# Nanobody designs against a streptococcal LytTR family transcriptional regulator

Target sequence: MKVSLEKVAHGETEVIIRYTEMTDSLRSLINLVAGQAEKILGRNEEGQRFILISEILYFESVDGRVYAYTASDVLQVAQTLKELTKIYPDSFFRCSKSMLLNILRIAHFKSQAYGRIEARLDNGEKIIISRKYAGALRQLLAEGVQDENEMAENF

Starting nanobody, numbered sequentially along the chain: DVQLVESGGGLVQPGGSLRLSCAASGRSISTYRMGWFRQAPGKAREFVVAINWNGSTKDAVSLEGRFTISRDNAKNTVYLQINSLRPEDTAVYYCASTRFAYLRLLSNEDLYDYWGQGTLVTVSS

Here is the predicted structure of the unmutated complex.
């Protein structure tokens, strides 16, 4: 895959994908990129505002309410975690029954005992992904990863 | 798997209207996004219109809003209403389905998983 950058004088940031074959892995990349350009309505003490999906580190369900966490703010959203996975497919990883991680905000992964994975977000937060959910993460990233130790070393 | 069968094509006069149907079988289309494409003789297949599962739509700007997609999930059927028909609308019309999430990209035919065989619309000169 070739990657190129072009600085332009004005306009929105563009992502251009040139391809010969529409593979499943390419579809997942397109979903991920397209999802990051989306906005969601959130509320806090000051009122409501739109949040870029790319600004969200994770969603967390607390007492039946879902919150979006950015680097600087926490805003309640109207959607459930289940709804969010349908609206933004391939953009968020379900790391527990109460949390969705933004895949592009994960800085690295570290192998843990019993098939668990530690994900470090780019704000420094560490999230433990249980064995139940770690398998789904490995499948999402299935680019020839052979076993748990090798996968963890390469994340 | 989803099987799609288009119907309602035929010969029509310029300025007329036509409604195409796309009957789905095998699976419910309630979780699918649906699109219409067309291919004129000697041309590449082109995007006409798409509909999200929630009823939101996207159409090709060049078609000036003459093409309206609708869905009836209870009948497992998608429709294409074509108004103010022109001779350049003569084409084979294809119904397609996908689970790809983002409607704004569904003008790209490579994102669709299942396709019908097409129905011919001829606008007389």
């Amino acid at each position: 895959m070739k990657v190129s950058l072009e600085k332009v004088a004005h306009g929105e940031t563009e992502v251009i994908i040139r391809y010969t074959e529409m593979t499943d892995s390419l579809r997942s990349l397109i979903n991920l990129v397209a999802g990051q350009a989306e906005k969601i309505l959130g509320r806090n003490e000051e009122g409501q505002r739109f949040i870029l999906i790319s600004e969200i580190l994770y969603f967390e369900s607390v007492d039946g309410r879902v919150y979006a966490y950015t680097a600087s703010d926490v805003l309640q959203v109207a959607q459930t975690l289940k709804e969010l996975t349908k609206i933004y497919p391939d953009s968020f990883f379900r790391c527990s029954k109460s949390m969705l991680l933004n895949i592009l905000r994960i800085a690295h992964f570290k192998s843990q005992a019993y098939g668990r994975i530690e994900a470090r977000l780019d704000n420094g937060e560490k999230i433990i992904i249980s064995r139940k959910y770690a398998g789904a993460l490995r499948q999402l990233l299935a680019e020839g990863v052979q076993d748990e130790n090798e996968m963890a070393e390469n994340f | 798997d989803v099987q799609l069968v288009e119907s309602g094509g035929g010969l029509v006069q310029p300025g007329g209207s036509l409604r195409l149907s796309c009957a789905a079988s095998g699976r419910s289309i309630s979780t699918y996004r649906m699109g219409w494409f067309r291919q004129a003789p000697g041309k590449a297949r082109e995007f006409v219109v798409a509909i999200n599962w929630n009823g939101s739509t996207k159409d090709a700007v060049s078609l000036e809003g003459r093409f309206t997609i609708s869905r009836d999930n209870a009948k497992n059927t998608v429709y294409l209403q074509i108004n103010s028909l022109r001779p350049e609308d003569t084409a084979v019309y294809y119904c397609a389905s996908t689970r790809f999430a983002y409607l704004r990209l569904l003008s790209n035919e490579d994102l669709y998983d299942y396709w019908g065989q097409g129905t011919l619309v001829t606008v007389s000169s």

All structures and binding outcomes here are computational predictions, and none has been measured.

## T98I + Y102D + L111Y + D113N

T98I + Y102D + L111Y + D113N is predicted to weaken affinity sharply, so the starting design remains the current lead. All four positions lie in CDR3. In the lead, Tyr102 rests against target Asn31, Ala34, Gly35 and Glu38, Leu111 meets target Met22, Asp113 forms a salt bridge with target Arg27, and Thr98 grazes that arginine. The mutant has no reliable docked structure. Replacing a broad ring with a carboxylate near Glu38 is a plausible liability.

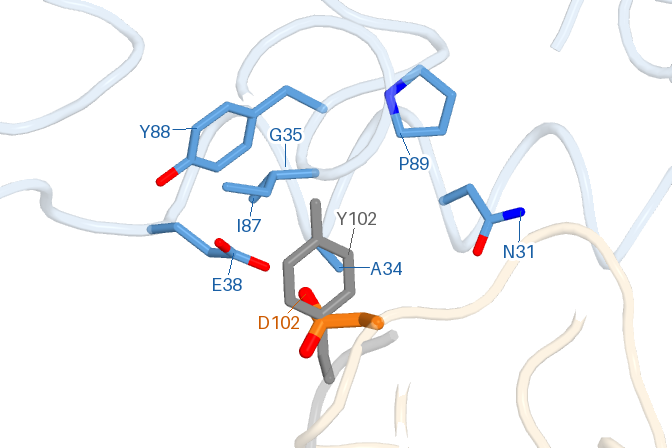
Y102D near target Asn31, Ala34, Gly35 and Glu38, with the old side chain gray, the new one orange and target residues blue. The close-ups each come from a single predicted structure, whose polar contacts are dashed; the text follows the consensus of the predictions, so the two can differ.

## F100K + Y102Q + N108E + D113L

The F100K + Y102Q + N108E + D113L mutant should bind far less avidly than the current lead. It removes both the Phe100 ring, which covers target Ile30 and Asn31, and the Tyr102 ring. It also alters Asn108, which hydrogen-bonds to target Tyr19, and drops the charge that pairs with target Arg27. No convincing complex emerges, perhaps because flexible polar side chains replace so much aromatic surface.

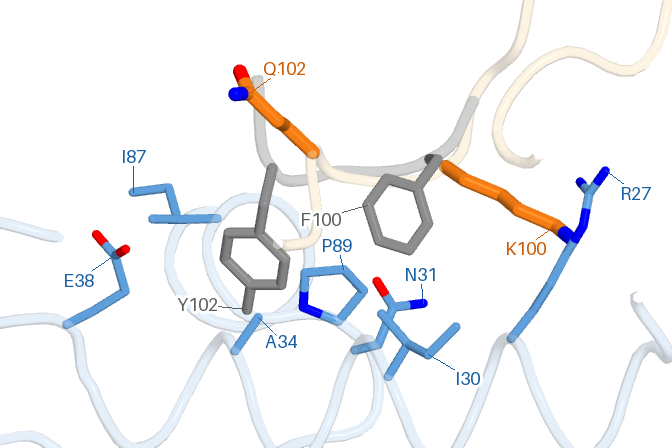
Y102Q and F100K laid onto the earlier design's pose, near target Arg27, Ile30, Asn31 and Glu38.

## N54K + F100V

The way I see it, N54K + F100V is a large predicted gain for binding, and it becomes the current lead. Position 54, in CDR2, makes no steady contact as either asparagine or lysine. Val100 lies against target Arg27, whereas the phenylalanine met Ile30 and Asn31.

New hydrogen bonds appear elsewhere. The backbone at binder Arg99 and Ala101 engages target Asn31, and Arg33 in CDR1 reaches the backbone of target Lys86. Binder Asp113 loses its salt bridge to Arg27, evidently an affordable cost. The smaller valine may let CDR3 settle closer to the target helix, though neither change is tested alone.

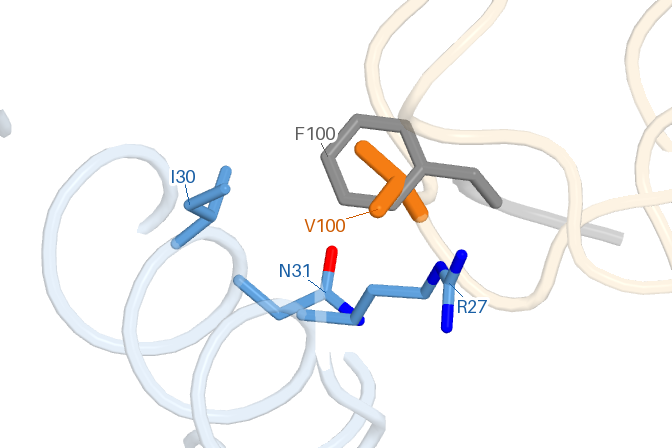
F100V beside target Arg27, Ile30 and Asn31.

## R33S + V100F

R33S + V100F is expected to reduce affinity greatly, leaving the lead in place. Serine is probably too short to reproduce Arg33's hydrogen bond to the target Lys86 backbone, and phenylalanine restores bulk where valine meets target Arg27. The model cannot place this mutant with confidence. The starting design does dock with Phe100, so the ring alone need not explain the result.

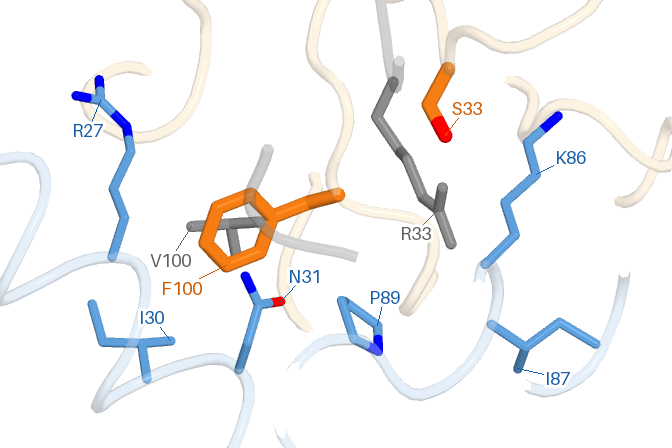
V100F and R33S with target Arg27, Ile30, Asn31, Lys86, Ile87 and Pro89.

## N52S + V100F + A101F + R104G

The N52S + V100F + A101F + R104G mutant should bind much more weakly than the current lead. Asn52 in CDR2 has no consistent partner, but the other three positions do. Two adjacent rings replace Val100 and Ala101, small residues touching target Arg27 and Pro89 respectively. Glycine also removes Arg104's salt bridge to target Glu38 and its hydrogen bond to the target Ala34 backbone. Crowding and lost polar contacts could both explain why no dependable binding mode is found.

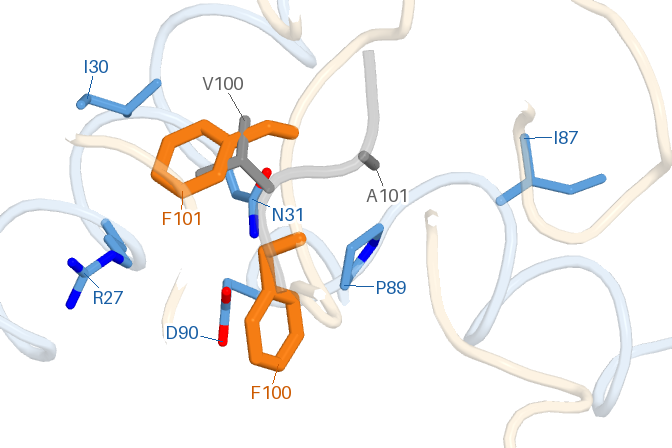
A101F and V100F overlaid on the earlier design's pose, near target Arg27, Asn31 and Pro89.

## T31S + W53L + R99S + D113V

I read T31S + W53L + R99S + D113V as a predicted gain for binding, and all four changes carry forward as the current lead. Ser31 in CDR1 only brushes target Lys86, as threonine did. Leu53 in CDR2 keeps tryptophan's contact with Lys86 but gives up target Ile87, which binder Lys54 touches in this design.

The CDR3 changes suggest an electrostatic explanation. Arg99 lay against target Arg27, positive beside positive, and serine removes that pairing while keeping the backbone hydrogen bond to target Asn31. Asp113 sat near the like-charged target Asp24, and valine removes that charge while still contacting Arg27. Binder Asp110 loses contact with target Met22. Relief of repulsion is plausible, but the credit belongs to the set.

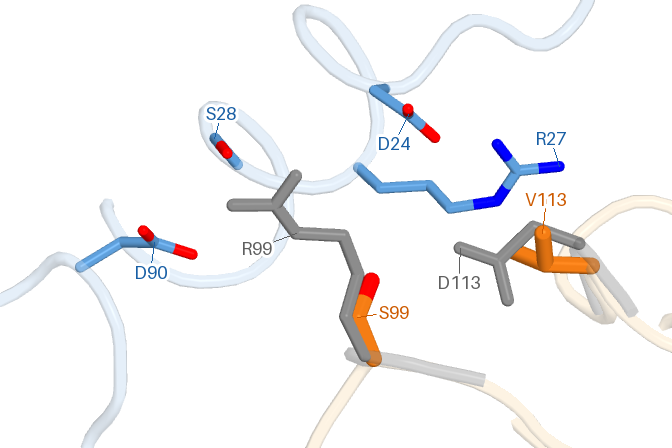
R99S and D113V near target Asp24, Arg27, Ser28 and Asp90.

## V100F + A101P + Y102F + R104A

V100F + A101P + Y102F + R104A is predicted to weaken affinity severely and is not kept. Proline has no amide hydrogen and constrains the backbone just where Ala101 hydrogen-bonds to target Asn31. Alanine cannot replace Arg104's pairing with target Glu38, and position 100 grows again. Tyr102, which now also touches target Tyr88, loses only its hydroxyl. With no trustworthy complex, the cost of that subtler change is unknown.

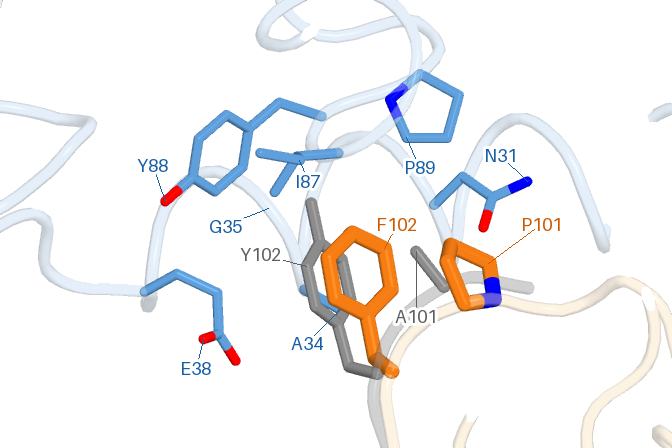
Y102F and A101P near target Asn31, Ala34, Glu38, Tyr88 and Pro89.

## R33L + V100L + R104N + L111F

The R33L + V100L + R104N + L111F mutant should bind far less tightly than the current lead. Leucine's side chain cannot make Arg33's hydrogen bonds, which now reach the backbone of both target Lys86 and Ile87. Asparagine lacks Arg104's length and charge. The other changes enlarge side chains that sit against target Arg27 and Met22. Docking is inconclusive, and losing both arginines is one likely contributor.

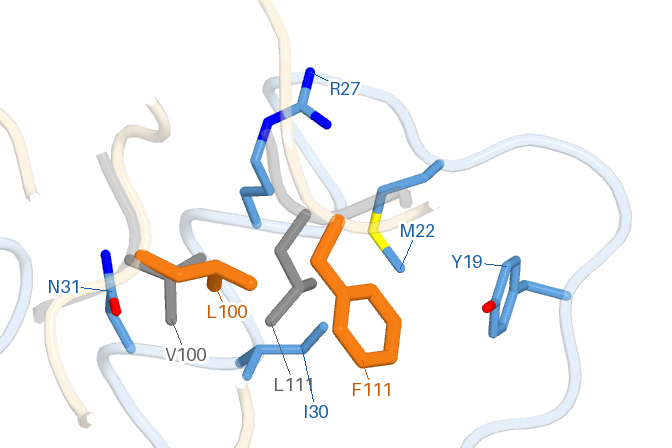
L111F and V100L with target Tyr19, Met22, Arg27, Ile30 and Asn31.

## R33Y + K54T

To my eye, R33Y + K54T is a predicted loss for binding, so the lead stands. Tyr33 retains a hydrogen bond to the backbone of target Lys86 but loses the one to Ile87. Thr54 touches Ile87, as lysine did. Arginine's several donors may suit neighboring backbone carbonyls better than a single hydroxyl does, although the shorter, uncharged residue at 54 could also matter.

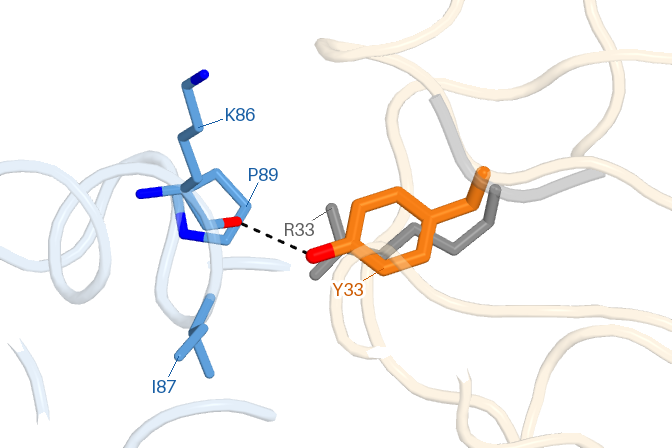
R33Y beside target Lys86, Ile87 and Pro89.

## S99T + D110Y

S99T + D110Y is expected to lower affinity and is set aside. Thr99 preserves the backbone hydrogen bond to target Asn31. Asp110 contacts and hydrogen-bonds to target Tyr19, while its backbone bonds to target Arg27. Tyr110 only skims Tyr19, Met22 and Arg27, and binder Asn108 loses its own hydrogen bond to Tyr19. The lost contacts point toward position 110, where a ring may disrupt a compact polar arrangement, but the changes are not separated.

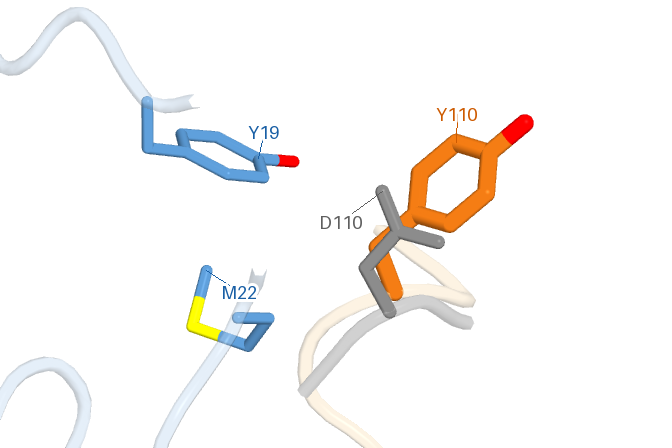
D110Y beside target Tyr19 and Met22.

## L111N + Y112D

The L111N + Y112D mutant should bind much less avidly than the current lead. Leu111 offers target Met22 a nonpolar partner and hydrogen-bonds to target Arg27 through its backbone. Tyr112 has only glancing contact with Arg27. No credible complex is predicted. Asparagine probably suits methionine poorly, and Tyr112 may help shape CDR3, a role its target contacts would not reveal.

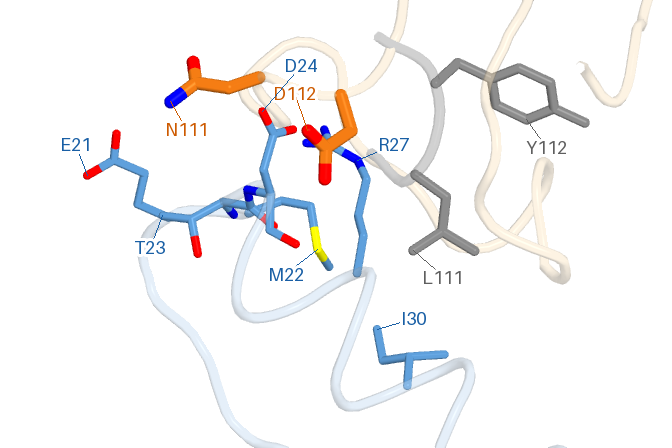
L111N and Y112D placed on the earlier design's pose, near target Met22, Asp24 and Arg27.

## R104K + D110G + L111R + Y112T

I take R104K + D110G + L111R + Y112T to be a heavy predicted loss for binding, and the lead is unchanged. Lysine keeps the charge facing target Glu38 but offers fewer hydrogen-bonding options. Glycine removes the side chain that engages target Tyr19, Arg111 brings positive charge near target Met22 and Arg27, and position 112 loses its ring. The mutant's placement is too uncertain to show which matters most.

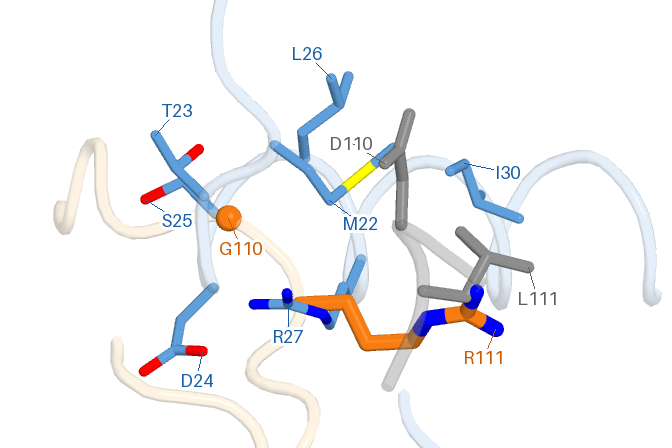
L111R and D110G superposed on the earlier design's pose, near target Met22, Asp24 and Arg27.

## R33K + L53I + R104K + Y112G

R33K + L53I + R104K + Y112G is predicted to weaken affinity greatly and is dropped. Three changes look conservative, yet no reliable complex forms in the model. Arg33 bonds to two target backbone positions, and Arg104 bridges target Ala34 and Glu38, jobs that lysine's single amino group may do poorly. Isoleucine alters the shape facing target Lys86, and Gly112 may loosen CDR3, so the lysines cannot take all the blame.

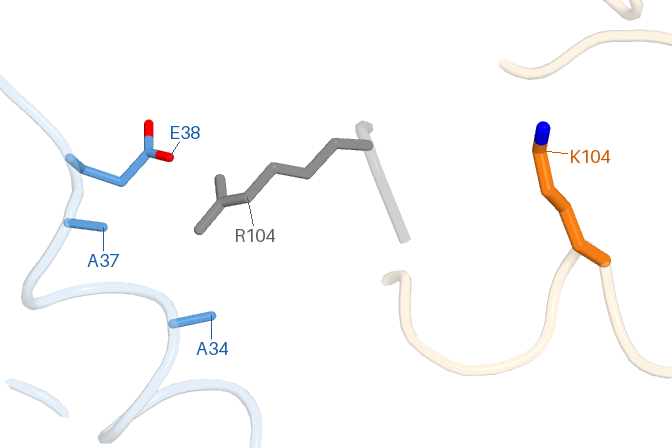
R104K laid onto the earlier design's pose, beside target Ala34, Ala37 and Glu38.

## R33Y + K54W + N108F + V113N

The R33Y + K54W + N108F + V113N mutant should bind far more weakly than the current lead, though it still docks. Tyr33 now just grazes target Lys86, without either of arginine's hydrogen bonds. Phe108 touches target Tyr19 but cannot keep asparagine's hydrogen bond, and binder Tyr102 loses target Tyr88.

Some contacts are gained: Trp54 reaches target Lys86 as well as Ile87, and Asn113 hydrogen-bonds to target Asp24 while staying against Arg27. These apparently fail to offset the losses.

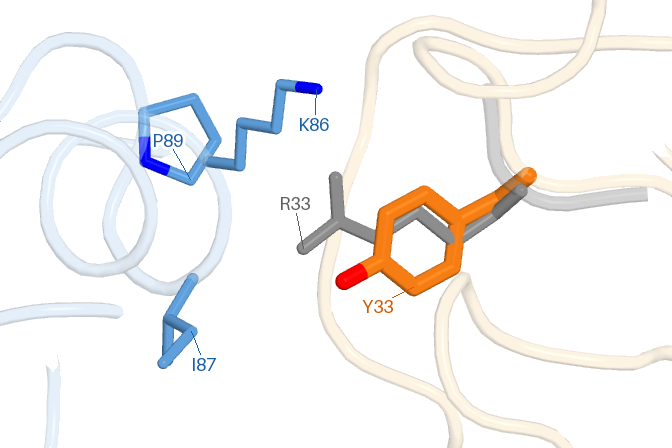
R33Y with target Lys86, Ile87 and Pro89.

## S31W + S99D + V100Y + L111W

As I see it, S31W + S99D + V100Y + L111W is a large predicted loss for binding, and the lead holds. Big rings replace Ser31 at the fringe of target Lys86, Val100 against target Arg27, and Leu111 against target Met22. Asp99 adds charge where the binder backbone meets target Asn31. No well-defined complex results, possibly because the added bulk keeps CDR3 from approaching closely.

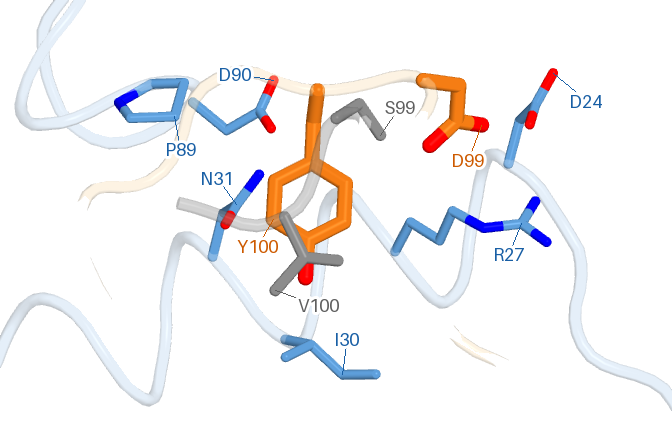
V100Y and S99D overlaid on the earlier design's pose, near target Asp24, Arg27, Asn31 and Asp90.

## The final design

The best design carries T31S + W53L + N54K + R99S + F100V + D113V. It has a confidently modelled interface and is predicted to bind far better than the starting nanobody.

Final sequence: DVQLVESGGGLVQPGGSLRLSCAASGRSISSYRMGWFRQAPGKAREFVVAINLKGSTKDAVSLEGRFTISRDNAKNTVYLQINSLRPEDTAVYYCASTSVAYLRLLSNEDLYVYWGQGTLVTVSS

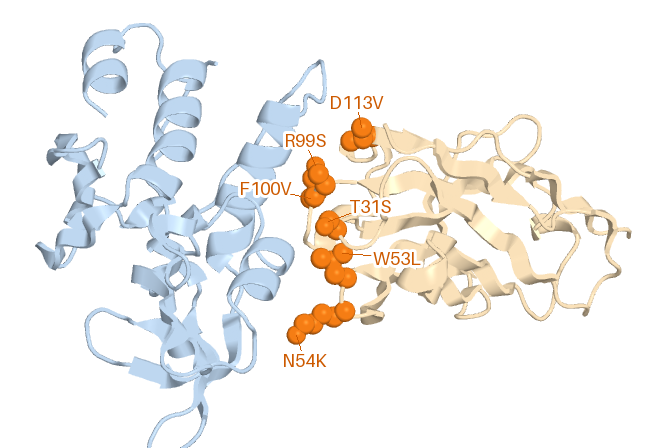
The whole final complex, with the target pale blue, the binder pale orange and side chains that differ from the start as orange spheres.

## What this target wants

The predictions favor a CDR3 that lies close along the helical stretch from target Arg27 to Gly35. Small side chains at binder positions 99 to 101, here serine, valine and alanine, accompany two backbone hydrogen bonds to target Asn31. Tyr102 supplies a broad aromatic contact from Asn31 to Glu38 and across to target Tyr88. Neutral residues at binder 99 and 113 appear to suit the charged surroundings of target Arg27 and Asp24.

On the flanks, the models favor arginine at binder 33 for the backbone of target Lys86 and Ile87, with Leu53 and Lys54 alongside, and at binder 104 for target Ala34 and Glu38. They favor short hydrogen-bonding side chains at 108 and 110 for target Tyr19, and leucine at 111 for target Met22.

They argue against enlarging positions 100 and 101, putting rings at 108 or 110, replacing either arginine even with lysine, and altering Tyr102, Leu111 or Tyr112. Every mutant combines several changes, so these preferences are firmer as a pattern than for any single residue.